The binder covers a patch of β-strand on a DUF721 domain-containing protein from Bacteroidales, along with an adjoining loop and the start of a helix. The patch mixes valines, a tryptophan and a histidine with positively charged side chains. The binder is a nanobody (VHH). Every structure here comes from a model, and every effect on binding is a prediction made by evaluating those structures, with nothing measured.

Target sequence, possibly one domain of the full protein: MKRRDPVLLGDVMRQFLDPAALDDNANQQRLVAFWPDVVGEYINRQTVRRWIKDRVLHVVIVSAPLRNELMLNRSHLVKRLNEITGADVISDIVFH

Starting nanobody: EVQLVESGGGLVQAGGSLRLSCVASGISISDDFLAWYRQPPGNERDWVATIEGSSTKYADSVKGRFTVSRDNAKNTLYLQMNSLEPEDTATYYCWDADDDIWGQGTLVTVSS

The predicted pose of the binder on its target:
Amino acid sequence: MKRRDPVLLGDVMRQFLDPAALDDNANQQRLVAFWPDVVGEYINRQTVRRWIKDRVLHVVIVSAPLRNELMLNRSHLVKRLNEITGADVISDIVFH
Amino acid sequence: EVQLVESGGGLVQAGGSLRLSCVASGISISDDFLAWYRQPPGNERDWVATIEGSSTKYADSVKGRFTVSRDNAKNTLYLQMNSLEPEDTATYYCWDADDDIWGQGTLVTVSS
Repeated sequence: MKRRDPVLLGDVMRQFLDPAALDDNANQQRLVAFWPDVVGEYINRQTVRRWIKDRVLHVVIVSAPLRNELMLNRSHLVKRLNEITGADVISDIVFH
Repeated sequence: EVQLVESGGGLVQAGGSLRLSCVASGISISDDFLAWYRQPPGNERDWVATIEGSSTKYADSVKGRFTVSRDNAKNTLYLQMNSLEPEDTATYYCWDADDDIWGQGTLVTVSS
């Protein structure tokens, strides 16, 4: 049985040196940067802002018809964005 | 307790002006990504404008006529709408993307 005690010095030092937390932030930044490569120039030009929160990619799209078309393809976009990033970064996309 | 409340909507003649306000309570909007959306009758919600820091962006249909601004001291987002057209008729919503909070909306009706 393994007991975790977060008040111990080891837990505090591990928090500062946690490479998984650093990798997660870097992977999120790379995924957001890969958006143009996955969706192409036309769709990228209609993208106002994109960011990740709680494993969901949030995207603001100018055009309501384009937003609806992209919404229908969410699972494909999730798969492609995670594949090009090389990590399981997001589980869903929300278009606004 | 956290909410955004829009006001300033109403009936206006084409060519007229309105200023919409969106007052935040329970949160600070001073550094947030904020937006105005509108939903025309029988249509989907369309993006109108965004403000993030000092950066503003506008839908092509409103450029030059609408101005988004923020008053941090009053915790309020504004949309100044000039040269209104019947096509601007919609319910206008403010949105704080950082907190994922929407207002209830304010109706703007532009008559010809």

Residues are numbered sequentially along each chain, so nanobody positions do not follow a standard antibody scheme.

At the start, the nanobody's F33, W47, W95 and A97 lie against the target's strands and loop, while its E52 forms a salt bridge with target R49. Framework residues E44 and R45 hydrogen bond to the helix at target N68 and R67. Each design is built from, and compared with, the best sequence so far, called the template.

## Design 1: T50I

T50I, in CDR2, makes a far poorer predicted binder. The original threonine only grazes target V48, and with isoleucine the model finds no reliable placement for the nanobody. A larger hydrophobic group might seem a good match for a valine, but the result suggests that this spot handles a bulky, branched, nonpolar side chain badly. The starting sequence remains the template.

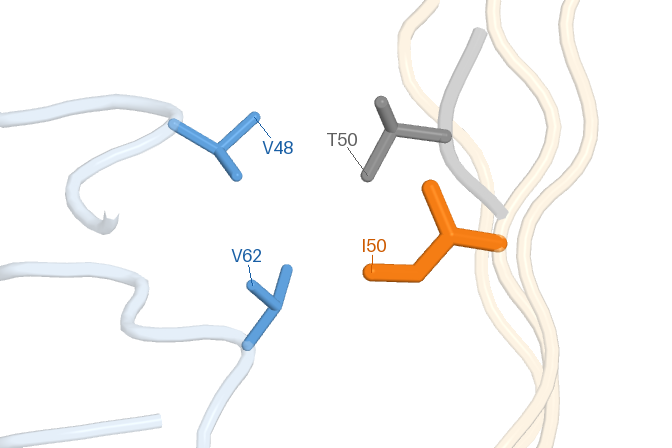
T50I is shown near target V48 and V62, with the old side chain in gray, the new one in orange and target residues in blue. The close-ups each come from a single predicted structure, whose polar contacts are dashed; the text follows the consensus of the predictions, so the two can differ.

## Design 2: W95G

With W95G in CDR3, computed binding goes down sharply. The tryptophan spans target W51, V60 and H96, laying one broad ring system across aromatic and aliphatic neighbors. Glycine has no side chain to cover them, and the complex can no longer be modelled with confidence. The likely cause is the loss of that large contact surface, though added backbone flexibility could contribute. W95 stays.

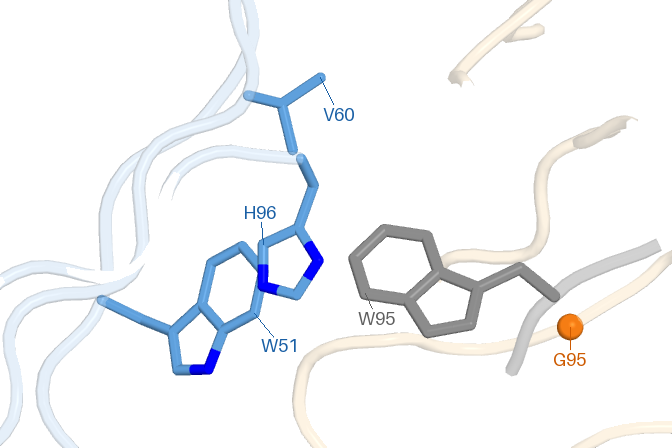
W95G is shown with target W51, V60 and H96.

## Design 3: F33I/T50E

F33I/T50E is predicted to be tolerated, with about the same result as the template. In CDR1, F33 rests against target R49 and V60, whereas isoleucine meets R49 and R3. The glutamate at position 50 trades threonine's faint contact with target V48 for a salt bridge to R49.

The nanobody also shifts on the target. Its D46 gains a hydrogen bond to the backbone of target A64, and its W47 reaches target V60 and forms a backbone hydrogen bond with V62. Meanwhile, binder W95 and A97 both lose touch with target W51. These gains and losses may cancel, but the two substitutions cannot be judged separately. Neither is kept.

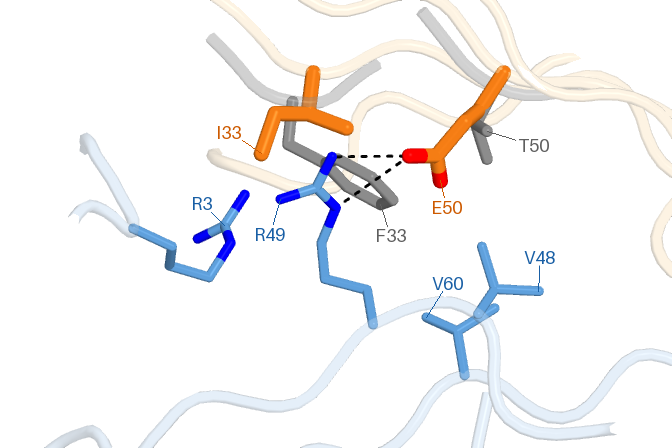
F33I/T50E is shown among target R3, V48, R49 and V60.

## Design 4: T50S

T50S gives a clear predicted gain. Serine keeps the hydroxyl of threonine, drops its methyl group and touches target V48 just as lightly. The differences lie elsewhere: binder W47 now contacts target V60, and binder Y37 loses its hydrogen bond to the backbone of target H96.

Since serine adds no contact of its own, a plausible reading is that removing the branch lets the surrounding residues settle more comfortably. This design becomes the template. In it, binder F33 also contacts target V48, and binder D98 forms a salt bridge with target R49.

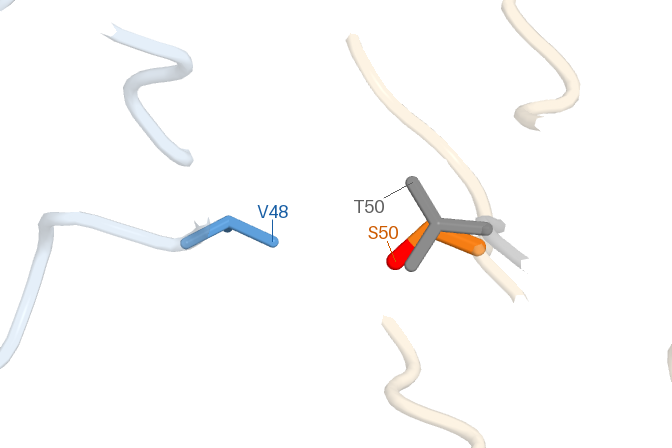
T50S is shown beside target V48.

## Design 5: S50T/D98S

S50T/D98S brings a large predicted loss. The restored threonine remains at the fringe of target V48. In CDR3, serine gives up the salt bridge from D98 to target R49, and its backbone hydrogen bonds to target K53 instead. Binder F33 exchanges its contact with target V48 for one with W51, and binder Y37 regains its hydrogen bond to target H96.

Undoing T50S is expected to cost something, given design 4. Removing a negative charge near an arginine may add to that cost, but this pair does not establish how much comes from D98S. The template is unchanged.

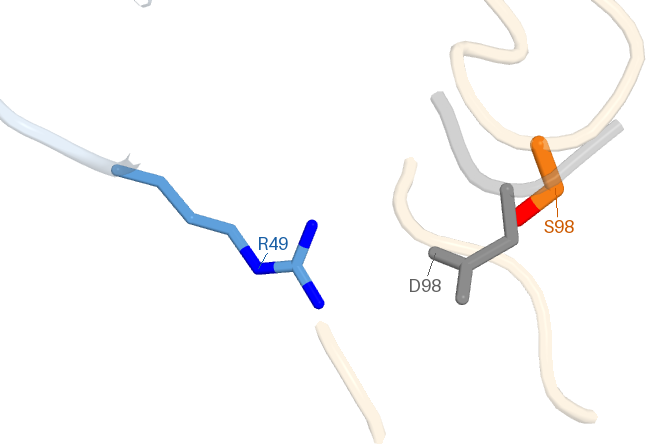
The D98S substitution is shown with target R49.

## Design 6: F33N

F33N is predicted to be very damaging. The template's phenylalanine lies across target V48, V60 and R49, while the asparagine variant yields no dependable bound structure. A short polar amide is probably a poor substitute for a flat ring next to two valines, as it covers less surface and needs hydrogen-bond partners when buried. F33 is retained.

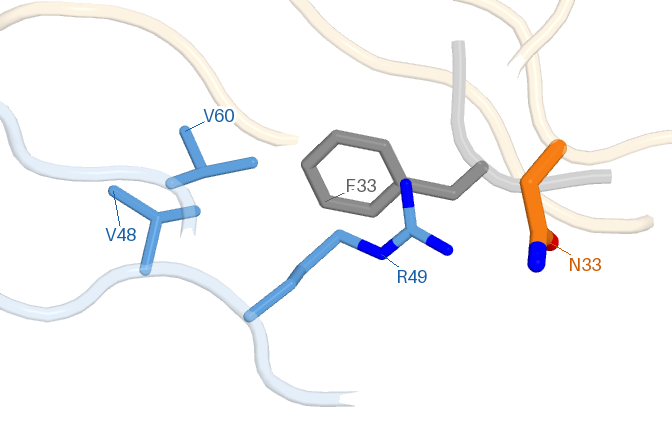
F33N is shown with target V48, R49 and V60.

## Design 7: D98H

D98H leaves computed binding about level. The salt bridge to target R49 disappears, and histidine only brushes target K53. Elsewhere, binder Y37 recovers its hydrogen bond to the backbone of target H96, and binder W47 forms a backbone hydrogen bond with target V62.

The D98 salt bridge therefore looks dispensable, or at least replaceable by these other contacts. That weakens the case for blaming design 5 on the lost charge alone. D98H is not carried forward.

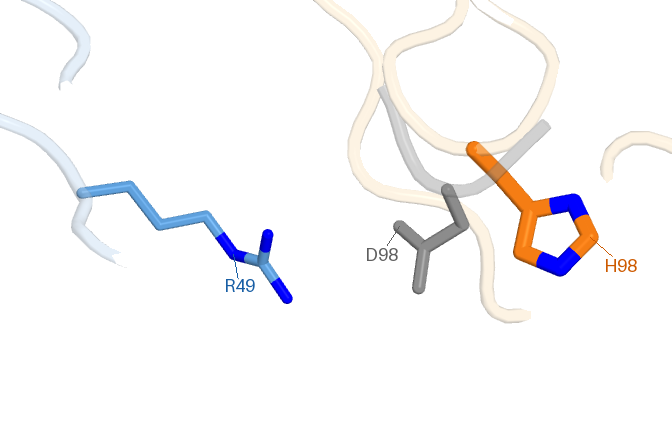
D98H is shown near target R49.

## Design 8: E52S/K57R

The CDR2 pair E52S/K57R makes a much poorer predicted binder. In the template, E52 lies alongside target R49 and pairs with its charge, while K57 donates a hydrogen bond to the backbone of target V48. The variant has no trustworthy binding arrangement.

Serine is too short and lacks the charge to stand in for glutamate. Arginine keeps lysine's charge, but its wider tip may not fit the same hydrogen bond. Either change could be responsible, and both are dropped.

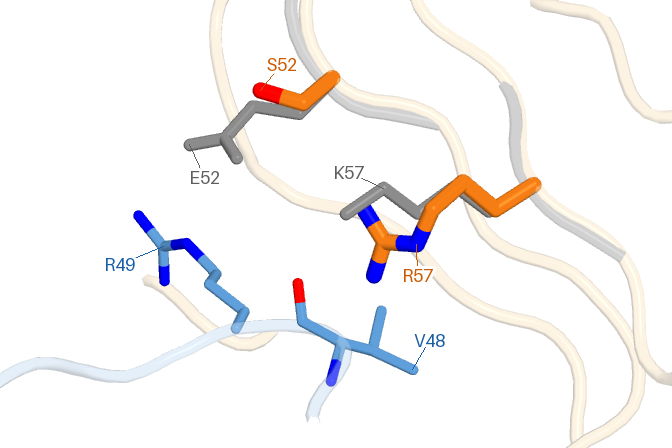
E52S/K57R is shown with target V48 and R49, the variant laid onto the template's pose.

## Design 9: E52M

Computed binding falls steeply with E52M. Methionine is long enough that it could, in principle, lie along target R49 as glutamate does, but it cannot form the salt bridge, and the model fails to settle on a complex. This single substitution points to the carboxylate as the important feature. It also suggests that losing E52 could be enough to explain design 8. The template keeps its glutamate.

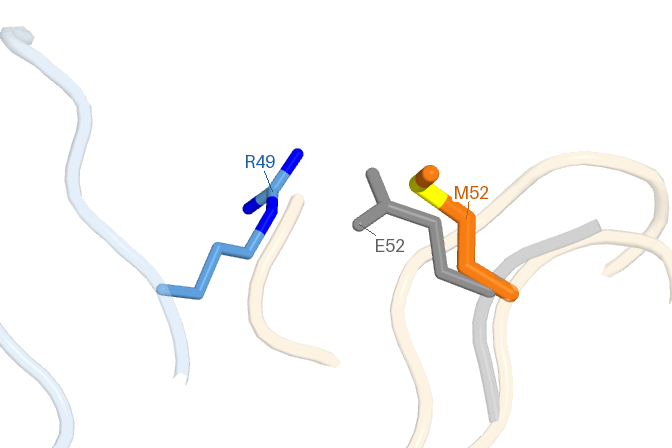
E52M is shown beside target R49, the variant laid onto the template's pose.

## Design 10: F33Y

F33Y is predicted to be tolerated, with no real gain or loss. Tyrosine keeps the contact with target R49 but not those with V48 and V60. As in design 7, binder Y37 and W47 gain hydrogen bonds to the target backbone at H96 and V62.

An aromatic face suits the flat guanidinium group of arginine, which may be why tyrosine can stand in for phenylalanine. Its extra hydroxyl brings no evident benefit, so F33 stays.

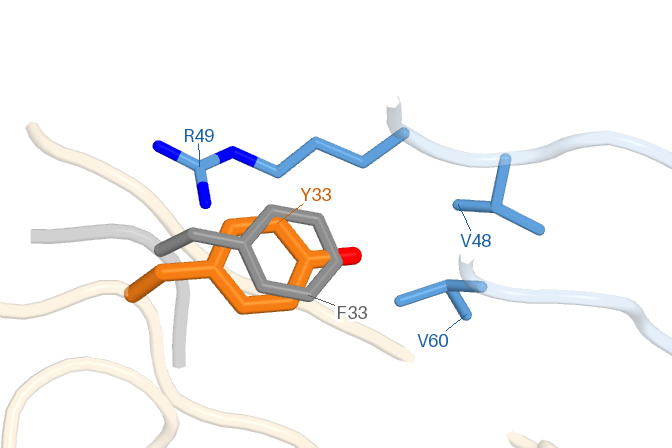
F33Y is shown with target V48, R49 and V60.

## Design 11: S50V

S50V causes a major predicted loss. Serine makes only slight contact with target V48, yet replacing it with valine leaves the nanobody without a convincing placement.

Valine, isoleucine and threonine all branch at the β-carbon, and all fare worse than serine, with the two nonpolar ones doing worst. Branching and loss of polarity seem a better explanation than size alone, since the longer glutamate is accommodated alongside F33I in a shifted pose. S50 is retained.

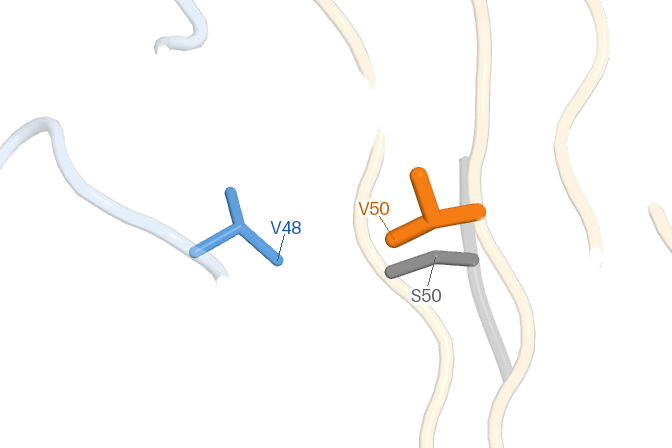
S50V is shown next to target V48.

## Design 12: S50N/E52D

S50N/E52D is predicted to be highly damaging. The template has a light touch from S50 on target V48 and a salt bridge from E52 to target R49, but the variant's contacts cannot be assigned with confidence.

Aspartate preserves the negative charge on a side chain one carbon shorter, so it may fail to reach the arginine. Asparagine could also crowd position 50. The pair does not distinguish these possibilities, and neither substitution is adopted.

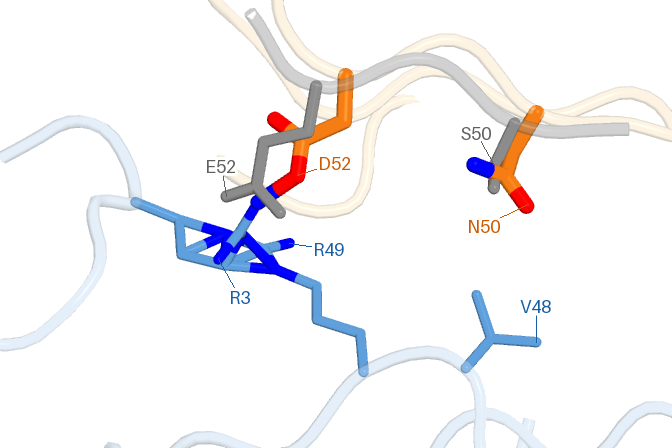
S50N/E52D is shown with target R3, V48 and R49.

## Design 13: L34V/A59V

L34V/A59V is a clearly better predicted binder. Position 34, in CDR1, has no consistent contact with the target as either leucine or valine. At position 59, in CDR2, alanine also has none, but valine reaches target V62. Binder W47 gains a backbone hydrogen bond to that same residue.

The new valine-to-valine contact plausibly extends the hydrophobic patch around the target's loop. However, L34V could act indirectly by adjusting the nanobody's own structure, so the gain belongs to the pair. Both substitutions enter the template.

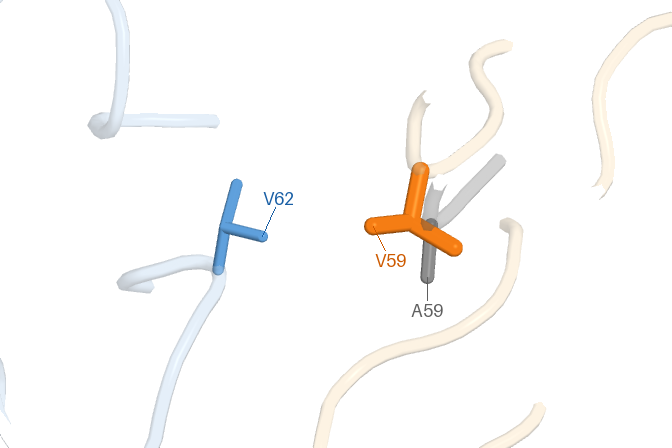
The A59V substitution is shown with target V62.

## Design 14: D31G

D31G, in CDR1, makes essentially no difference to computed binding. Neither aspartate nor glycine holds a lasting contact with the target. The position appears to lie outside the working interface, where removing a charge and a side chain has little consequence. The template keeps D31.

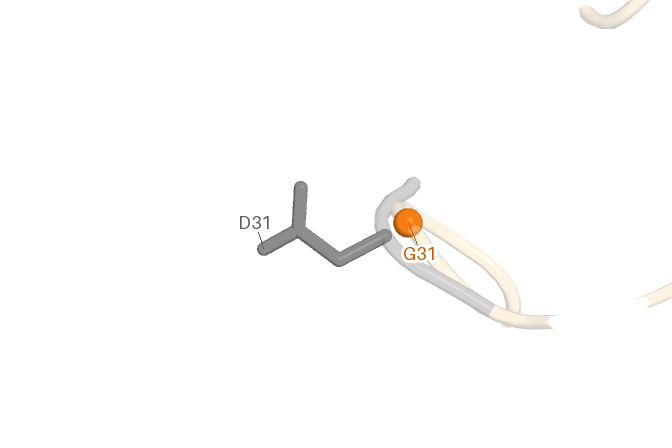
D31G is shown alone, with no target residue close enough to be drawn.

## Design 15: F33L

With F33L, computed binding goes down a long way. In the current template, F33 sits against target V48 and R49, and leucine gives no reliable model of the complex.

Leucine is hydrophobic but lacks a flat ring, so hydrophobicity alone seems insufficient here. A ring is not an absolute requirement, because isoleucine is tolerated in design 3, although that design also carries T50E and binds in a shifted modelled pose. F33L is discarded.

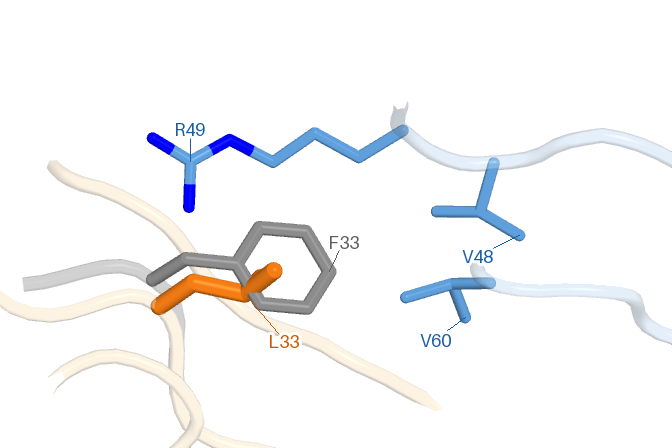
F33L is shown with target V48, R49 and V60.

## Design 16: A97M

A97M, in CDR3, makes a far poorer predicted binder. Alanine contacts target W51, and methionine keeps that contact while also reaching target R49. The contacts themselves do not explain the loss. One possibility is that the long side chain intrudes on the arginine that binder F33 and E52 already engage. A97 stays.

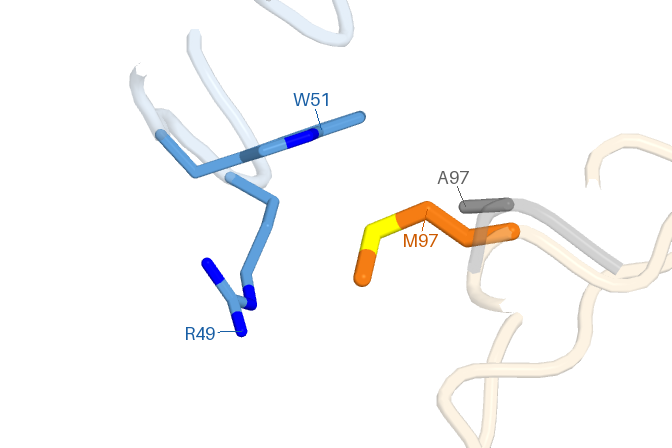
A97M is shown with target R49 and W51.

## The resulting nanobody

The best sequence overall is design 13, which carries L34V/T50S/A59V relative to the start: EVQLVESGGGLVQAGGSLRLSCVASGISISDDFVAWYRQPPGNERDWVASIEGSSTKYVDSVKGRFTVSRDNAKNTLYLQMNSLEPEDTATYYCWDADDDIWGQGTLVTVSS

It is a far better predicted binder than the starting nanobody, although its modelled interface is only moderately confident.

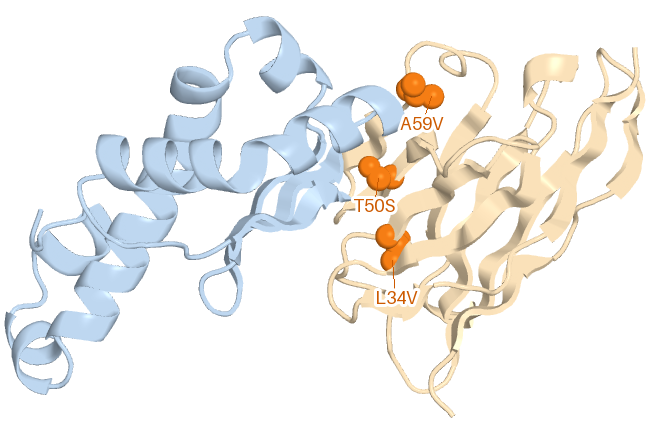
The whole final complex is shown with the target in pale blue, the binder in pale orange and the side chains that differ from the start as orange spheres.

## What this target wants from a binder

The predictions favor a binder that engages target R49 with both a charge and a ring: glutamate at position 52, and phenylalanine or tyrosine at 33. They favor a large aromatic, W95, over target V60 and H96, and a small residue, A97, against target W51. Position 50 does best as serine. Valine at 59, tested only together with V34, adds a hydrophobic contact with target V62.

Other contacts in the final model are worth preserving, though none is tested in isolation. Binder W47 covers target V48, V60 and V62, binder Y37 meets H96, and binder K57 hydrogen bonds to the backbone of V48. Binder E44, R45 and D46 form hydrogen bonds along the helix, with N68, R67 and A64 respectively.

The predictions argue against branched hydrophobic residues at 50, loss of the charge at 52, asparagine or leucine at 33, glycine at 95 and methionine at 97. Positions 31 and 98 look more forgiving, accepting glycine and histidine respectively with no predicted benefit.